Mutating a minibinder against a Streptomyces I36 protein

The target is a peptidase inhibitor family I36 protein from Streptomyces.

Target sequence: MRNIPLRTITFGAAFSAALTLTLSGTAQADGDGDCTDTGNICVYDGTEWGATGGHYDLNDPHSSLAGLDWIGGGTGDVNDDISSMAVRGPYTSCIGFVFWKDTGYSGAWKLGFSYNASPASLDGTIYNNAISSFKKDC

Starting binder: MRRFVLRNLSDEALRAVRKGDVFTVRYEDYREAIRRLAPKYAFIAAAQEGEDRVTVRIKSKRPQ

The predicted pose of the binder on its target:
């Protein structure tokens, strides 16, 4: 009893669980919906920092925002759909955040924001609903 | 609103910056300018492809 049940359970469960946890950790760091994590910036599909619609928490570089689905509201993904952003959590030593028009950190323009800028609305600007990639400026 | 070219990073030039200012700065000077201004101000910056300058709008800091 001791060896057969323990060996069977240990072999199957322990190996699978350990490998799964290691692989999924970084993908869950962004997009867990927690805007208060250190160094995050949250982006919103609506103006006024999530008064309506969805949000998404960003930290890691994203050469494409396609496929990052809005959390807590909104439809579709973040790509070409950002209208406001805010930092809700503690700062890091990075200078700020950079957003590009096109994927691959490219395109006709890029925008940089300090941690405290927190633009309430991109409406009425060429930047509204036009951002496709993101990286922090460190 | 004042608009100007930030021609250098001298203490005099940077001390003259006020909230609401918009300036352009050479791309190579942008990071240091922002590092020196960031203790006092928030900012929004924009650069166009192929340009050697960054446009910076200076804002009051929003409390966190």
């Amino acid at each position: 009893m001791r060896n057969i049940p323990l060996r069977t359970i240990t072999f199957g469960a322990a190996f699978s669980a350990a490998l799964t946890l290691t692989l999924s950790g970084t993908a869950q760091a962004d997009g867990d919906g927690d805007c208060t994590d250190t160094g995050n910036i949250c982006v919103y599909d609506g103006t006024e920092w999530g008064a309506t619609g969805g949000h998404y928490d960003l930290n890691d570089p994203h050469s494409s925002l396609a496929g990052l689905d809005w959390i807590g509201g909104g439809t579709g993904d973040v790509n070409d759909d950002i209208s406001s952003m805010a930092v809700r959590g503690p700062y890091t030593s990075c200078i700020g955040f950079v957003f590009w028009k096109d994927t691959g950190y490219s395109g006709a323009w890029k925008l940089g924001f300090s941690y405290n800028a927190s633009p309430a609305s991109l409406d009425g600007t060429i930047y509204n609903n036009a951002i496709s990639s993101f990286k922090k400026d460190c | 609103m004042r608009r100007f070219v930030l021609r250098n990073l001298s203490d005099e030039a940077l001390r003259a910056v006020r909230k609401g200012d918009v300036f352009t700065v050479r791309y190579e000077d942008y990071r240091e300018a922002i590092r020196r201004l960031a203790p006092k101000y928030a900012f929004i910056a924009a650069a166009q492809e192929g340009e050697d300058r960054v446009t910076v709008r200076i804002k009051s800091k929003r409390p966190q």

Every structure and binding outcome described here is a computed prediction, not a measurement.

1. With threonine in place of the binder's Glu49, predicted association with the target seems to deteriorate sharply. This loop glutamate rests against target Ala108 and shares a backbone hydrogen bond with it, whereas the mutant cannot be placed reliably. Threonine branches close to the backbone and may disturb that pairing. The starting design remains the current lead.

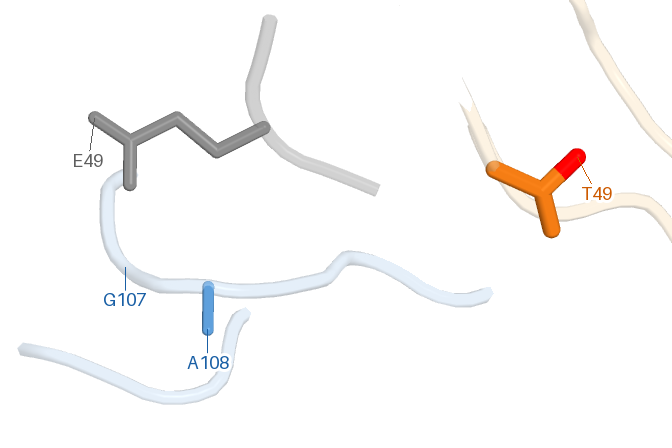
Threonine (orange) in place of Glu49 (gray), overlaid on the earlier pose, with target Gly107 and Ala108 (blue). Each close-up shows one of several predicted models, with close polar atoms joined by dashes; the text counts only contacts that most of the models share.

2. The next mutation is glutamate in place of Tyr27, and predicted affinity improves. The tyrosine, in the binder's second helix, lies against target Lys110 and hydrogen-bonds to it. Glutamate only grazes that lysine, but their opposite charges may account for the gain. The mutation is carried forward.

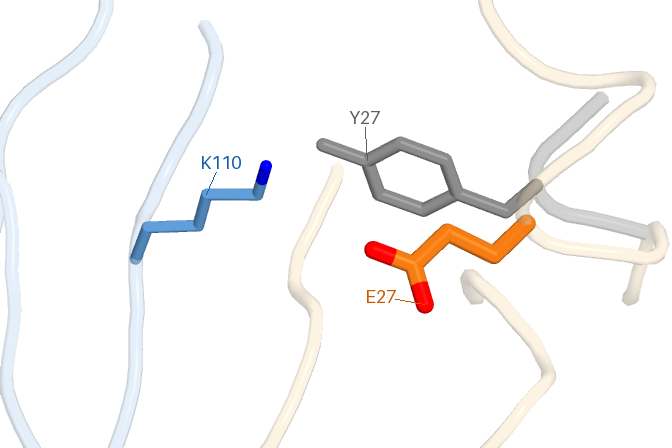
Glutamate in place of Tyr27, with target Lys110.

3. Phenylalanine in place of Arg62 leaves the modelled interaction about the same. The loop arginine brushes target Tyr91 and Asn116, and phenylalanine only Asn116, so neither appears to contribute much. The current lead keeps arginine.

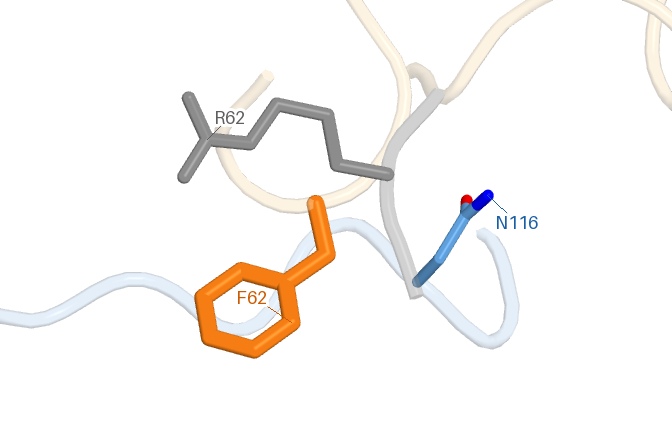
Phenylalanine in place of Arg62, with target Asn116 and the old binder overlaid on the new pose.

4. The change to leucine in place of Phe43 tightens the binder's predicted hold. This third-strand position loses its packing against target Phe113 and Ser114 but keeps its backbone hydrogen bonds to Ser114. Binder Ala38 now meets target Tyr115, and the backbones of binder Ala38 and Tyr41 bond to target Asn116. The smaller hydrophobic side chain may let these neighbors settle closer. Leucine joins the current lead.

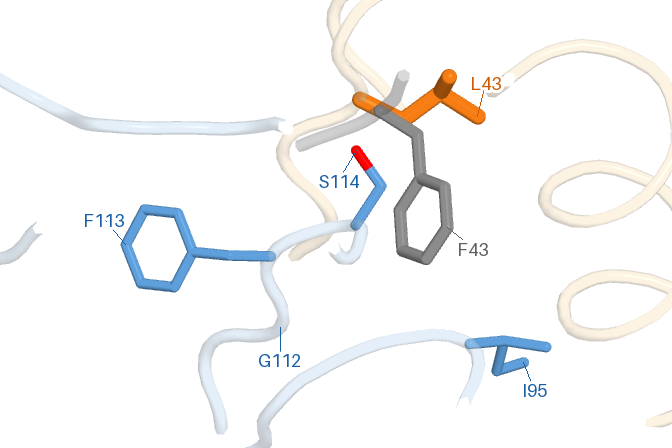
Leucine in place of Phe43, with target Ile95, Gly112, Phe113 and Ser114.

5. With glutamine in place of Ala46, computed affinity falls steeply. This strand alanine lightly touches target Lys110, Leu111 and Tyr127. The mutant has no dependable bound arrangement, perhaps because a longer side chain fits poorly. Alanine stays.

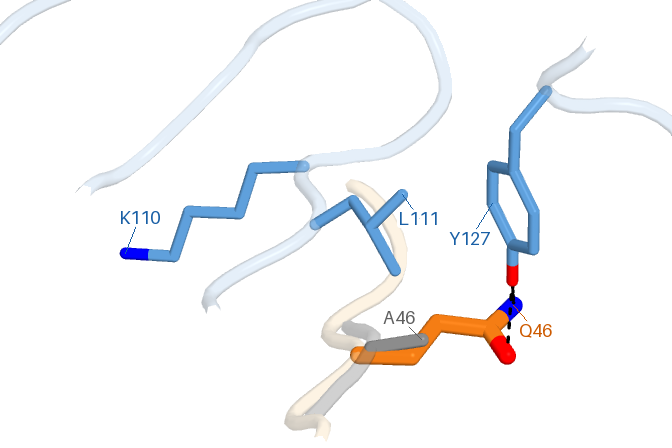
Glutamine in place of Ala46, with target Lys110, Leu111 and Tyr127.

6. If glutamate is put in place of Ala46, the binder is expected to bind far worse. Where alanine makes only glancing contacts, glutamate presses against target Tyr127 and hydrogen-bonds to it. Accommodating a long polar group probably costs more than the bond returns. The mutation is dropped.

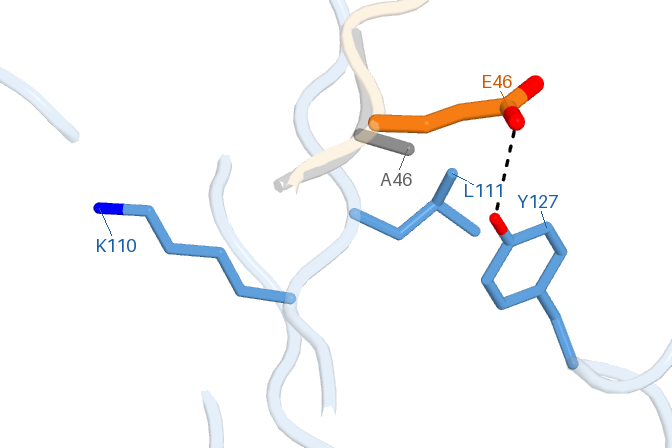
Glutamate in place of Ala46, with target Lys110, Leu111 and Tyr127.

7. With histidine in place of Ala45, predicted association seems to hold. This strand position keeps its backbone hydrogen bond to target Gly112 and adds packing there, while binder Ala38 loses its packing against target Tyr115. The two effects may cancel, and the current lead is unchanged.

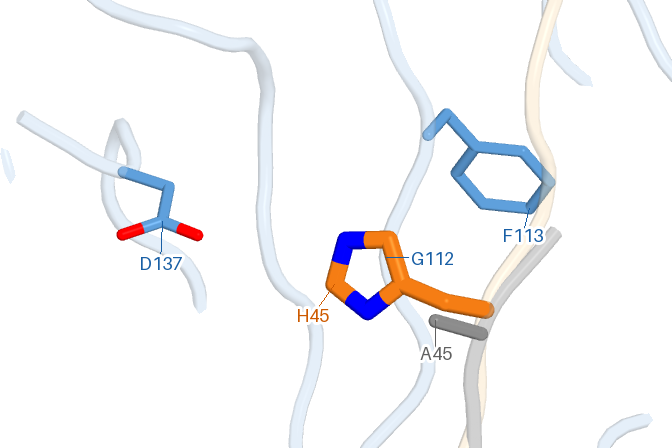
Histidine in place of Ala45, with target Gly112, Phe113 and Asp137.

8. This trial puts leucine in place of Ala42, and computed affinity worsens greatly. Both residues sit against target Asn116 and Ala117, but binder Ala38 no longer rests on target Tyr115. Extra bulk in this loop may push the adjoining helix away. Alanine is retained.

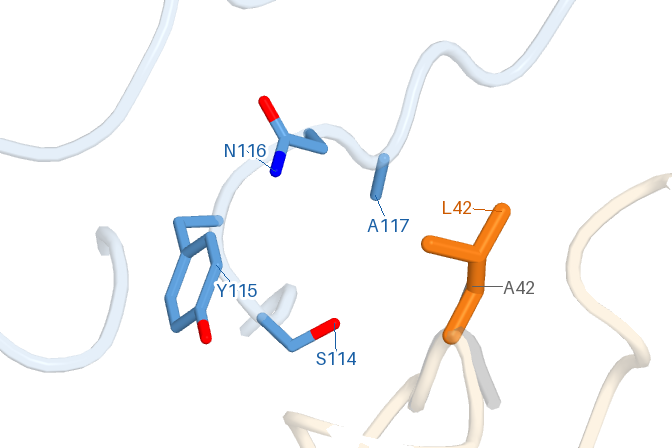
Leucine in place of Ala42, with target Tyr115, Asn116 and Ala117.

9. Glutamate in place of Arg31 leaves the predicted interaction essentially alone. From the second helix, arginine touches target Ile95, forms a salt bridge with target Asp137 and hydrogen-bonds to the backbone of target Cys138. Glutamate lies against Ile95 and Asp137, losing both bonds and bringing like charges together. The contacts do not explain this tolerance. Arginine stays.

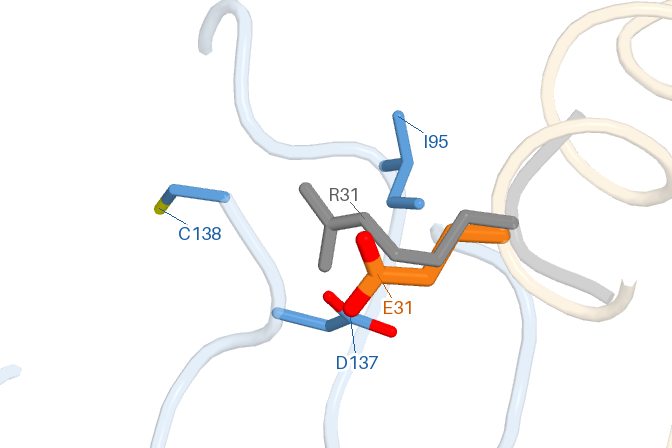
Glutamate in place of Arg31, with target Ile95, Asp137 and Cys138.

10. The change to tryptophan in place of Glu49 makes the modelled hold neither tighter nor looser. Both the backbone hydrogen bond and the packing with target Ala108 survive. Given the loss with threonine, backbone geometry seems to matter more here than charge or size. Glutamate is retained.

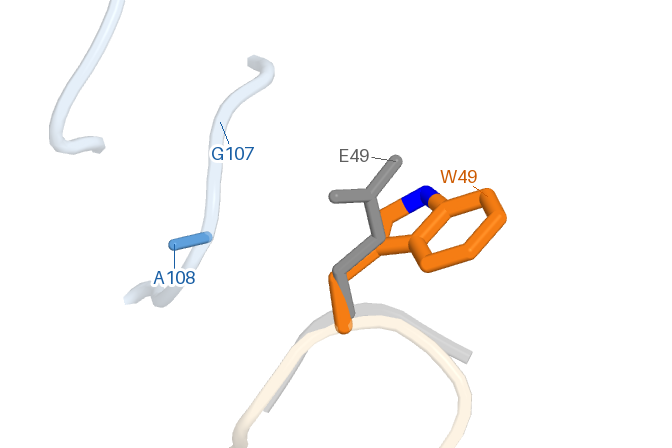
Tryptophan in place of Glu49, with target Gly107 and Ala108.

11. With leucine in place of Pro39, predicted affinity falls. This second-helix proline skims target Tyr115, while leucine makes no lasting contact. Proline's rigid ring may help shape this end of the helix, and it is kept.

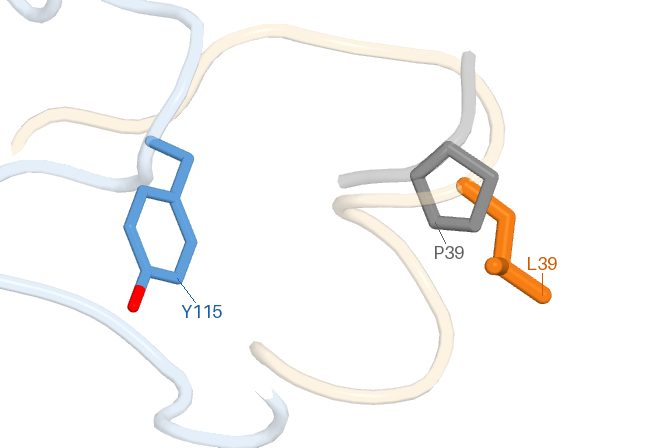
Leucine in place of Pro39, with target Tyr115.

12. If histidine is put in place of Leu43, the binder is predicted to bind far worse. Leucine's backbone bonds to target Ser114, but the mutant's placement is uncertain. Since phenylalanine also supports that pairing, the position probably prefers a nonpolar side chain. Leucine stays.

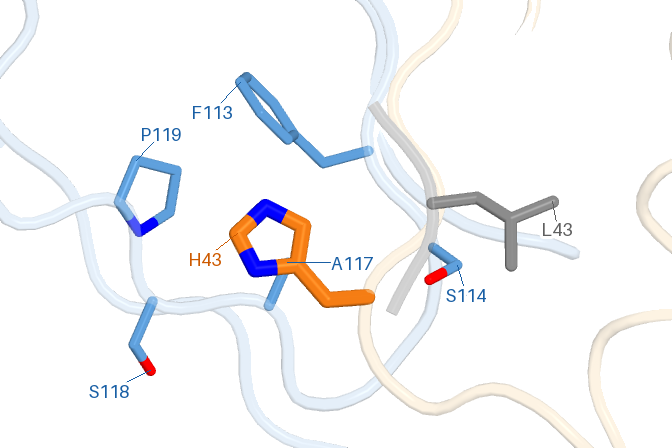
Histidine in place of Leu43, with target Phe113, Ser114 and Pro119.

13. With threonine in place of Ile44, modelled association seems to deteriorate severely. Both residues contact target Phe113 from this strand position, so the contacts alone give no explanation. Smaller, polar threonine may cover the aromatic ring less well. The current lead keeps isoleucine.

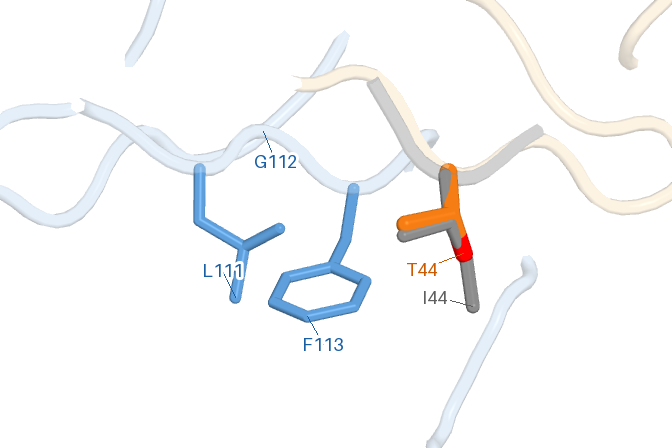
Threonine in place of Ile44, with target Leu111, Gly112 and Phe113.

14. Next comes threonine in place of Lys59, and predicted affinity improves. The loop lysine has no persistent target contact, whereas threonine nestles against target Ala117. Binder Ser60 gains a backbone hydrogen bond with target Ser118, and binder Ile44 reaches target Leu111. A compact side chain may let the loop approach. Threonine joins the current lead.

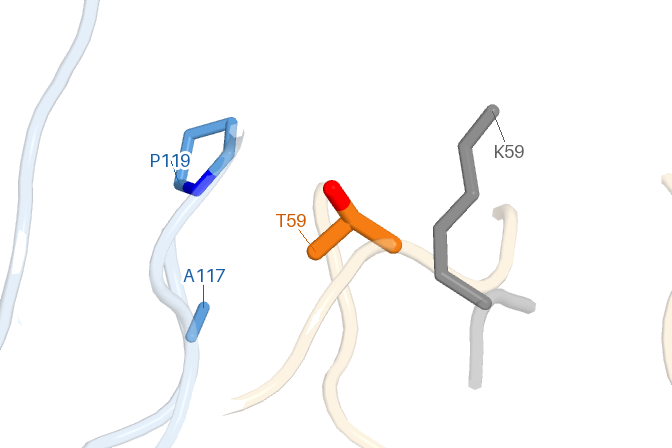
Threonine in place of Lys59, with target Ala117 and Pro119 and the old binder overlaid on the new pose.

15. Threonine in place of Ala42 greatly weakens the computed interaction. Contact with target Asn116 and Ala117 persists, but the binder shifts. Its Leu43 and Arg62 gain contacts with target Ser114 and Tyr115, while its Ile34, Ala38 and Tyr41 lose contacts with target Ser114, Tyr115 and Asn116, respectively. As with leucine at position 42, there seems to be too little room. Alanine stays.

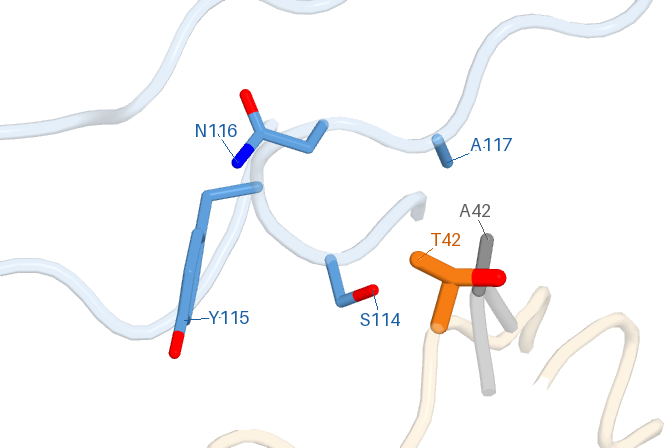
Threonine in place of Ala42, with target Tyr115, Asn116 and Ala117.

16. The change to glutamine in place of Tyr41 loosens the predicted hold. This loop position keeps its backbone hydrogen bond to target Asn116, leaving the loss unexplained by contacts. Tyrosine is retained.

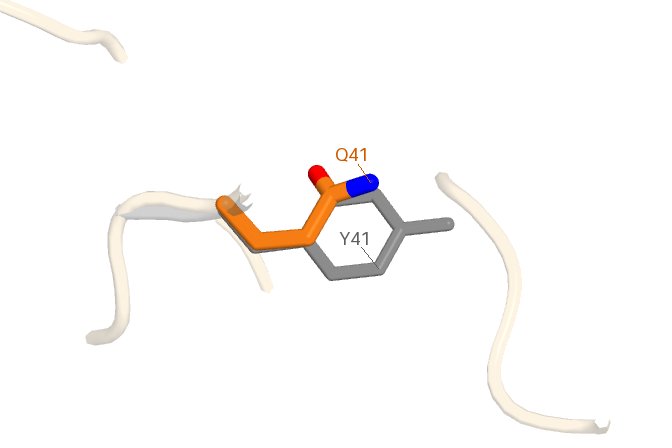
Glutamine in place of Tyr41, with no target residue near enough to show.

17. With phenylalanine in place of Arg31, computed affinity falls sharply. The ring lies against target Ile95, Asp137 and Cys138 without arginine's polar bonds, and the binder shifts. Its Leu43, Lys61 and Arg62 find new contacts, but those gained with Thr59 disappear. Since glutamate is tolerated, the rigid ring is a likelier cause than the lost charge. Arginine stays.

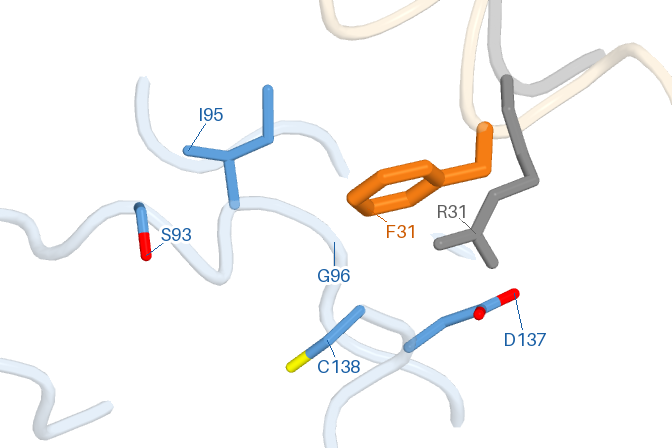
Phenylalanine in place of Arg31, with target Ile95, Asp137 and Cys138.

18. If glutamate is put in place of Ser60, the binder is expected to bind about equally well. The loop loses its backbone bond to target Ser118, and packing against target Leu111 and Ala117 is reduced. Binder Lys61 and Arg62 instead engage target Asn116 and Val87, which may compensate. Serine is retained.

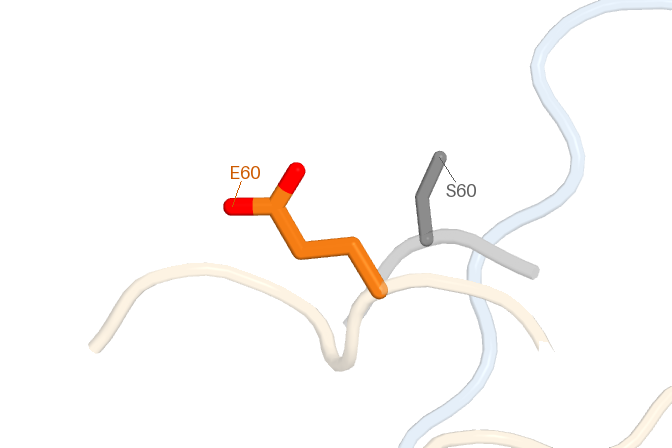
Glutamate in place of Ser60, with the old binder overlaid on the new pose and no target residue near enough to show.

19. With leucine in place of Thr59, predicted association seems to deteriorate greatly. Threonine fits against target Ala117, whereas the mutant has no trustworthy placement. Like lysine, leucine may be too long for that fit. Threonine stays.

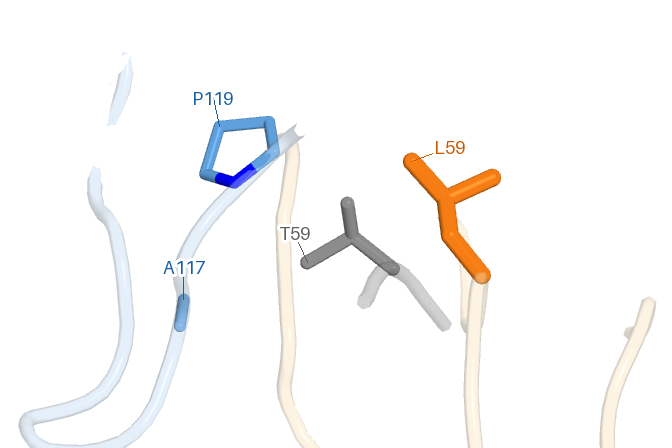
Leucine in place of Thr59, overlaid on the earlier pose, with target Ala117 and Pro119.

The best design carries glutamate in place of Tyr27, leucine in place of Phe43 and threonine in place of Lys59. It is predicted to bind far better than the start, with a confidently modelled interface in which its Glu27 forms a salt bridge with target Lys110.

Final binder: MRRFVLRNLSDEALRAVRKGDVFTVREEDYREAIRRLAPKYALIAAAQEGEDRVTVRITSKRPQ

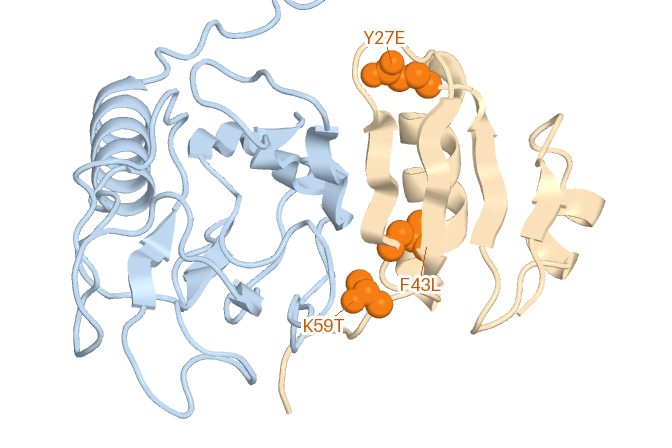
The final complex, with the target pale blue, the binder pale orange and the mutated side chains as orange spheres.

The predictions favor a binder whose backbone at positions 43, 45, 47 and 49 pairs with target Ser114, Gly112, Lys110 and Ala108. Around this pairing they favor hydrophobic leucine at binder position 43 and isoleucine at 44, small alanines at 42 and 46, an acidic residue at 27 and compact threonine at 59. Binder position 31 accepts arginine or glutamate, and Pro39 and Tyr41 are worth keeping.

The predictions disfavor larger residues at 42 or 46, polar ones at 43 or 44, threonine at 49, phenylalanine at 31 and leucine at 59. Added bulk near the paired strands is risky even when it brings a new contact.